The target is an HMA domain-containing protein: MIRFSVPDMNCGHCTASIEKAIVTIDPHATVTCDLTARSVEVDSALDESALKAAILDAGYGSERQT

The starting binder is an antibody Fv, its heavy chain (HC) and light chain (LC) each numbered sequentially: VH: QVQLVQSGAEVKKPGSSVKVSCKASGGTFDKYLVSWVRQAPGQGLEYLGYINAIFDLTNYNEKFKGRVTITADKSTSTAYMELSSLRSEDTAVYYCARTSRTSSPSSPRKMVWGQGTMVTVSS VL: DVVMTQSPLSLPVTLGQPASISCRSSQSVLPLGVKIRVNWFQQRPGQSPRRLIYKNSNRASGVPDRFSGSGSGTDFTLKISRVEAEDVGVYYCMQELLHISTFGQGTKLEIK

Every structure and every verdict on binding here comes from computer prediction, not measurement.

## HC 57 and LC 96

What does HC L57W with LC E96S do to the starting design?

It is predicted to be very harmful. HC L57, in CDR-H2, rests on target V23 and T24, while LC E96, in CDR-L3, hydrogen-bonds to target H28. The variant cannot be placed reliably on the target, so crowding by tryptophan and a lost hydrogen bond are only possible causes. The start remains the working design.

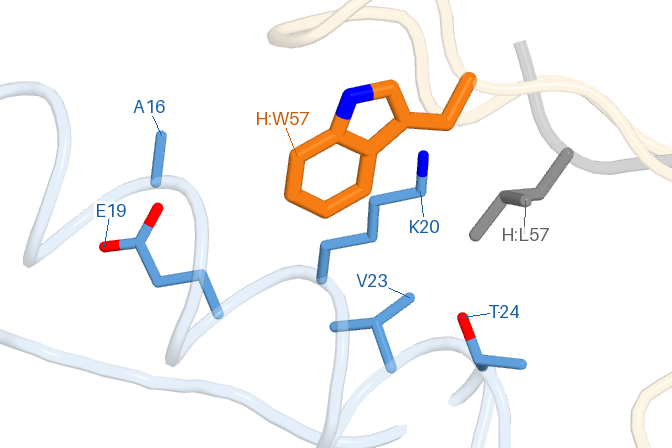
HC L57W near target V23 and T24, with the old side chain gray, the new one orange and target residues blue. Dashes in these pictures mark polar contacts in a single prediction; the text counts only contacts that most of the models share.

## HC 55 and 101

How does HC F55T/R101L fare?

This pair is also predicted to be very harmful, and its binding geometry is uncertain. HC F55 covers E19, K20 and V23 on a target helix, whereas HC R101, in CDR-H3, only grazes target T30 and V31. Losing the aromatic ring seems the likelier cost, though neither swap is isolated.

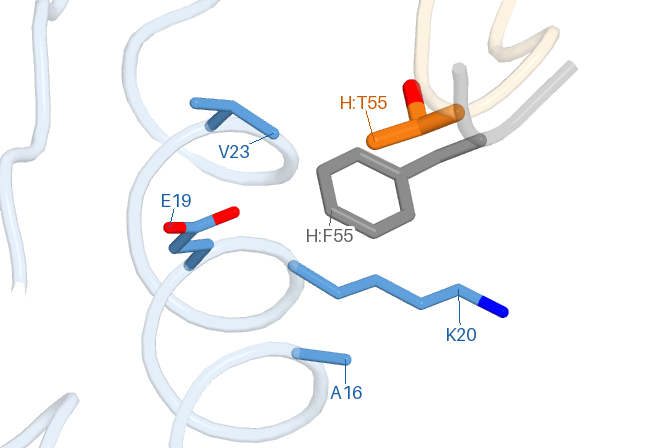
HC F55T, overlaid on the earlier design's pose, beside target A16, E19, K20 and V23.

## HC 50 and 55

What about HC Y50H/F55S, both in CDR-H2?

The change is predicted to be severely harmful. HC Y50 normally lies against target P27, and HC F55 against the helix. Smaller, more polar side chains may weaken both contacts, but there is no dependable model of the variant to confirm this.

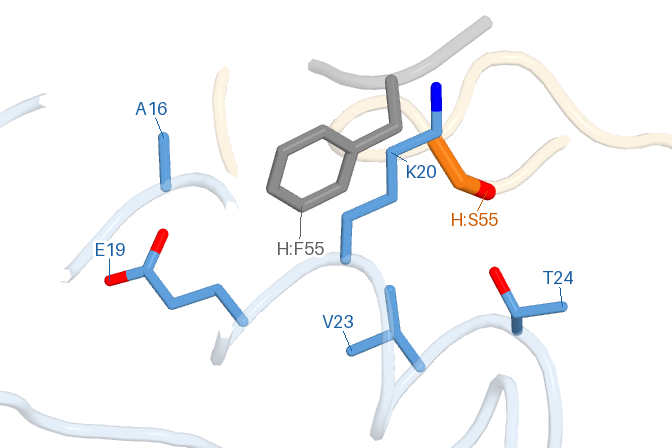
HC F55S beside target E19, K20 and V23.

## HC 55 and LC 34

What if HC F55S comes with LC V34M instead?

Again the prediction is very harmful, with no trustworthy placement. Serine offers little of phenylalanine's nonpolar surface, and methionine lengthens a CDR-L1 side chain that sits against target A45. Either could contribute.

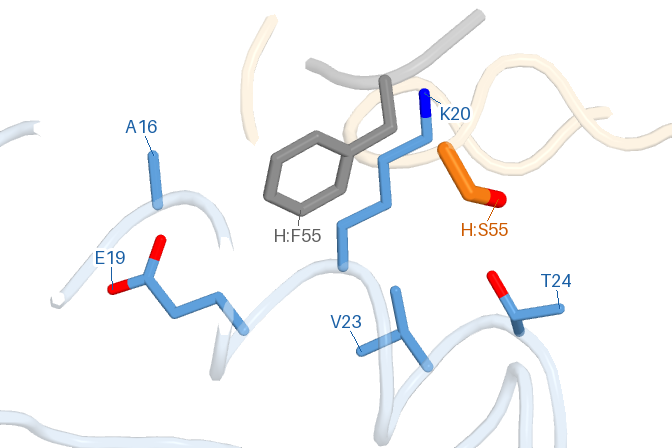
HC F55S with target A16, E19, K20, V23 and T24.

## HC 55 and 57

What happens when two CDR-H2 residues trade places, as HC F55L/L57F?

The exchange is predicted to be highly harmful. Both original residues lean on the target helix and share target V23, while the new contacts cannot be assigned with confidence. Since the composition is unchanged, shape at each position probably matters beyond hydrophobicity.

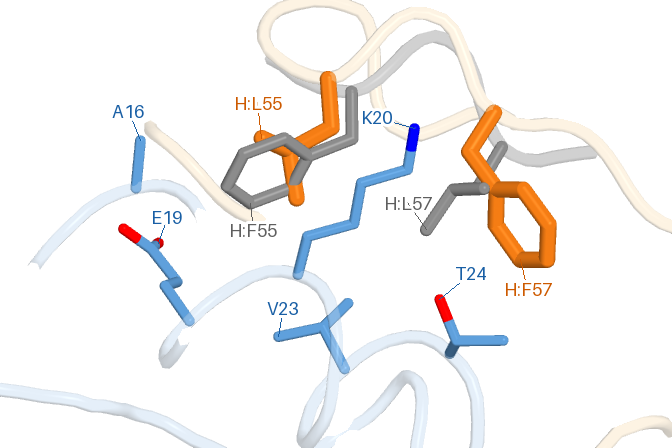
HC F55L/L57F near target E19, K20, V23 and T24.

## LC 34 and 98

How does LC V34I/L98V compare with the working design?

It is predicted to be harmless, but brings no gain and is not kept. LC I34 retains target A45 and adds L46, while LC V98 retains target D26 and adds I25. Touching more residues does not necessarily improve a design.

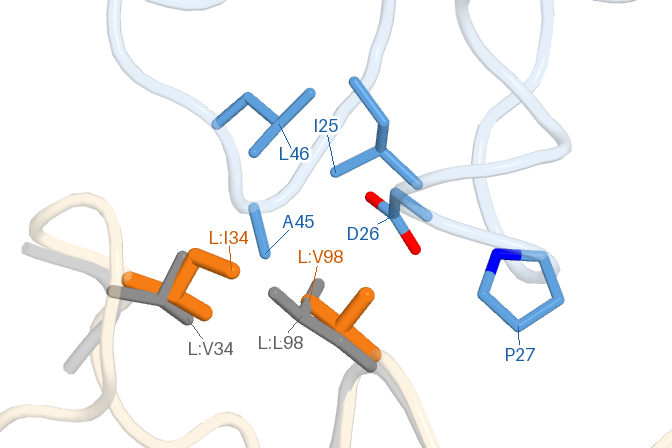
LC V34I/L98V with target I25, D26, A45 and L46.

## LC 34

What does LC V34A do on its own?

This swap is predicted to be helpful, and it enters the working design. Alanine sits against target A45 just as valine does. A lone methyl group may let CDR-L1 settle more easily against this target loop, though the unchanged contact does not establish why.

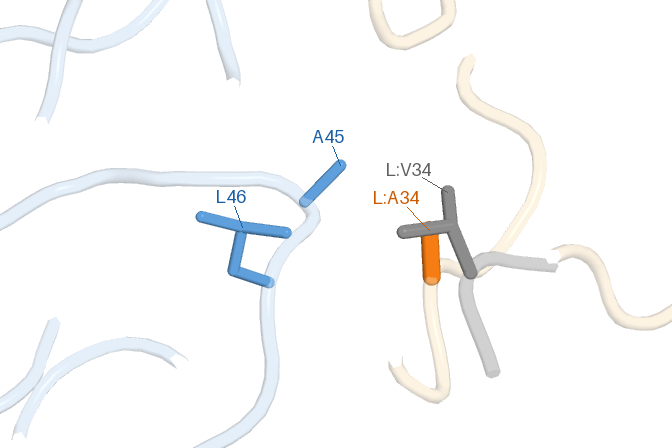
LC V34A beside target A45 and L46.

## HC 109 and LC 101

What comes of pairing HC R109K with LC S101D?

Together they are predicted to be helpful, and both are kept. HC R109, in CDR-H3, hydrogen-bonds to target T30 and the backbone of H28, whereas lysine only brushes these and target D43 in this model. LC 101, in CDR-L3, goes from a glancing contact with target H28 to a hydrogen bond. A carboxylate suits histidine and may outweigh the lost bonds, but the swaps are not tested apart.

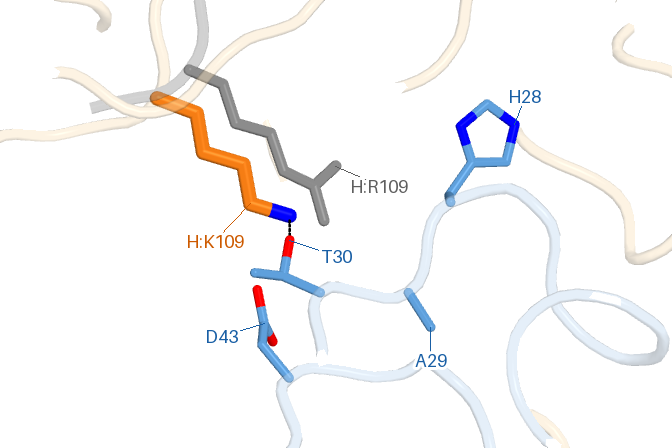
HC R109K near target H28, T30 and D43.

## HC 54 and LC 97

Where does HC I54K with LC L97H lead?

The combination is predicted to be helpful and is carried forward. HC I54, in CDR-H2, has no stable partner, but lysine forms a salt bridge with target E19. LC 97 skims target P27 and H28 before and after, and neighbouring LC L98 gains contact with target I25. The new charge pair is a plausible reason, although the gain belongs to both swaps jointly.

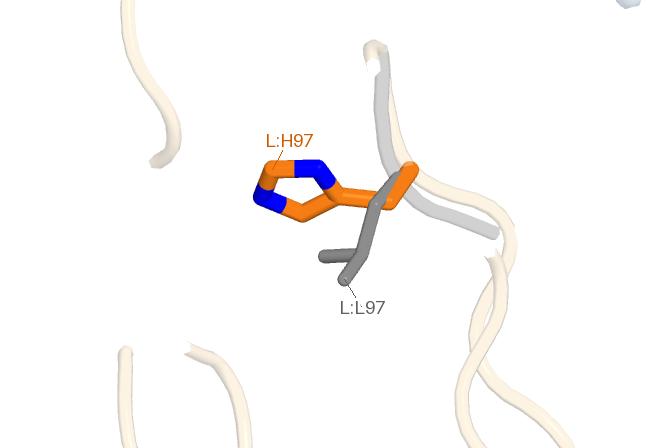
LC L97H, with no target residue near enough to be drawn.

## LC 37 and 96

What is the effect of LC R37T/E96M?

It is predicted to be harmful and is dropped. LC R37, in CDR-L1, forms a salt bridge with target D43, hydrogen-bonds to the S44 backbone and lies against S44 and A45. Short, neutral threonine keeps none of this, and a backbone hydrogen bond between LC K35 and target A45 also disappears. LC 96 still meets target H28, which suggests that losing the arginine matters more.

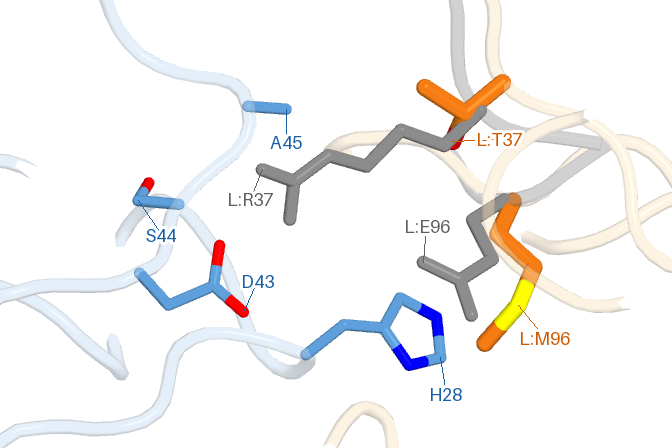
LC R37T/E96M with target H28, D43, S44 and A45.

## LC 32 and 101

How does the working design respond to LC L32G/D101A?

These swaps are predicted to be very harmful. LC L32 makes a hydrophobic contact with target L46, and LC D101 hydrogen-bonds to target H28. Neither replacement keeps a steady hold, and glycine may also loosen CDR-L1. Their separate costs are unknown.

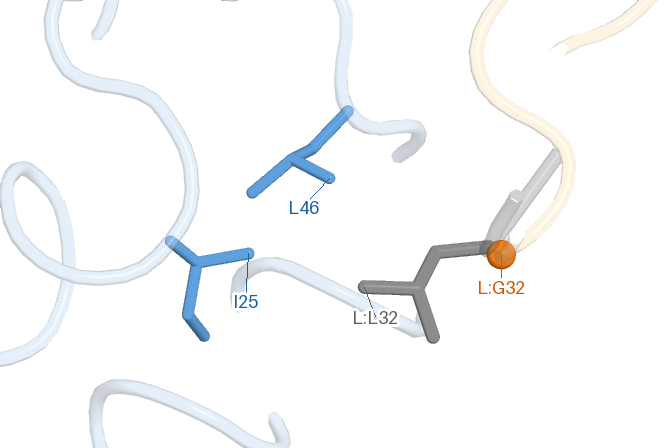
LC L32G beside target I25 and L46.

## HC 55 and 57 again

What does HC F55Y/L57S do?

The pair is predicted to be strongly harmful. Tyrosine stays against target E19, K20 and V23 and adds a hydrogen bond to E19, but loses A16. Serine gives up leucine's contacts with target V23 and T24, and LC L98 loses target I25. The extra hydrogen bond apparently cannot repay the lost nonpolar contact.

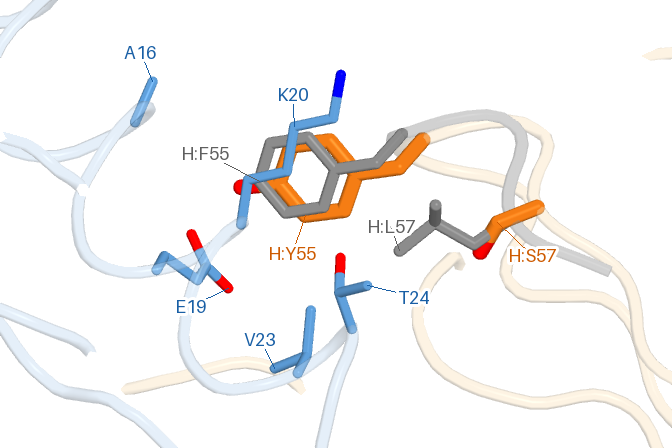
HC F55Y/L57S with target A16, E19, K20, V23 and T24.

## HC 31

What about HC K31N, in CDR-H1?

It is predicted to be harmless, and the working design stays as it is. Neither lysine nor asparagine engages the target steadily, so this charge seems dispensable.

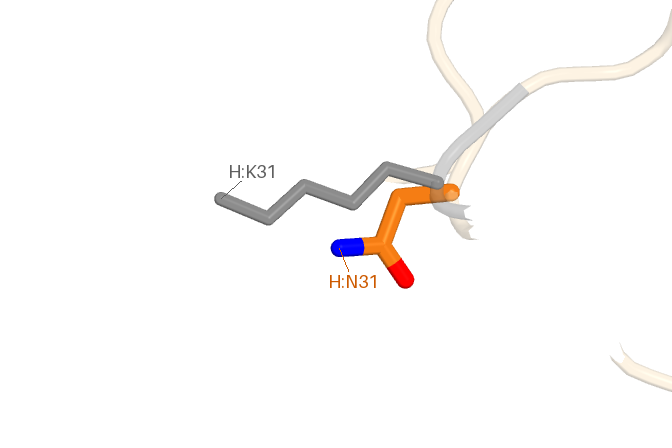
HC K31N, with no target residue within drawing range.

## HC 57 and 100

How does HC L57I/S100Y turn out?

This design is predicted to be harmless too, and is not adopted. Isoleucine keeps target T24 but loses V23, while HC 100, in CDR-H3, has no lasting contact either way. A hydrophobic side chain of leucine's size may be enough at HC 57.

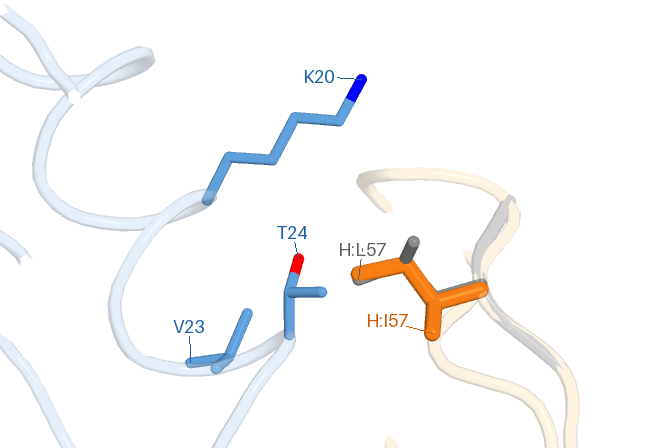
HC L57I near target K20, V23 and T24.

## HC 100 and LC 55

What follows from HC S100I with LC K55R?

The pairing is predicted to be harmful. HC 100 still has no steady partner. In CDR-L2, arginine preserves lysine's salt bridge with target D43 and also presses against that residue, while LC L98 loses target I25. That distant loss may reflect a small shift, but the contacts do not clearly explain the result.

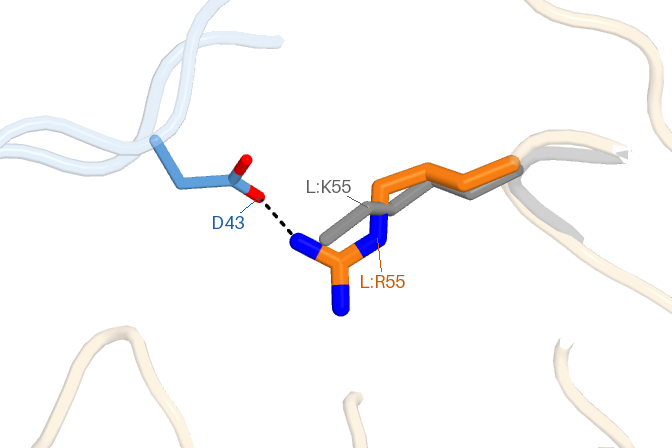
LC K55R beside target D43.

## LC 96

What does LC E96Y do alone?

It is predicted to be harmful and is set aside. Glutamate and tyrosine both lie against target H28, so the contacts give no explanation. Possibly the histidine favors an acidic neighbour, or the ring is too bulky.

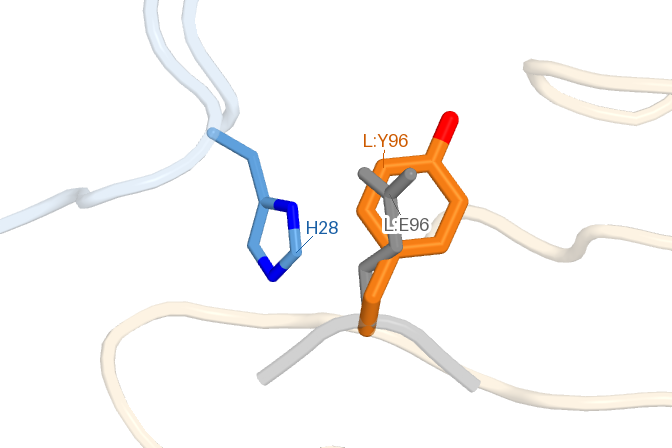
LC E96Y beside target H28.

## The overall picture

Which design comes out best?

It carries HC I54K/R109K and LC V34A/L97H/S101D, and is predicted to be far better than the start, with a confidently modelled interface.

Its sequence is: VH: QVQLVQSGAEVKKPGSSVKVSCKASGGTFDKYLVSWVRQAPGQGLEYLGYINAKFDLTNYNEKFKGRVTITADKSTSTAYMELSSLRSEDTAVYYCARTSRTSSPSSPKKMVWGQGTMVTVSS VL: DVVMTQSPLSLPVTLGQPASISCRSSQSVLPLGAKIRVNWFQQRPGQSPRRLIYKNSNRASGVPDRFSGSGSGTDFTLKISRVEAEDVGVYYCMQEHLHIDTFGQGTKLEIK

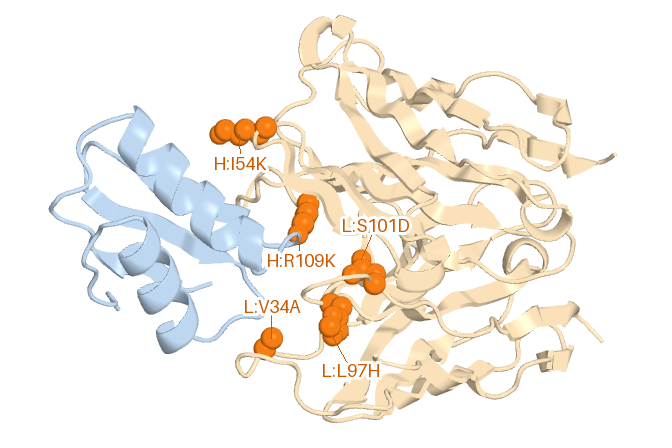
The whole final complex, with the target pale blue, the binder pale orange and side chains that differ from the start as orange spheres.

What does this target want from a binder?

Along the target helix from A16 to T24, the predictions favor well-fitted hydrophobic side chains: phenylalanine at HC 55 and leucine or isoleucine at HC 57. Beside them, positively charged HC K54 and R101 pair with target E19.

Around the following target loop, they favor HC L33 and Y50 against P27, and LC L98 against I25 and D26. Target H28 takes polar partners, with acidic LC E96 and D101 beside it and, in the final model, HC K109 hydrogen-bonded to its backbone.

From target D43 to L46, they favor basic LC R37 and K55 for D43, a small alanine at LC 34 against A45, and hydrophobic LC L32 against L46.

The predictions argue against tyrosine at LC 96. They also disfavor replacing HC F55, putting an aromatic residue or serine at HC 57, trimming LC L32, R37 or D101, and using arginine at LC 55, although each of these cautions rests on paired swaps.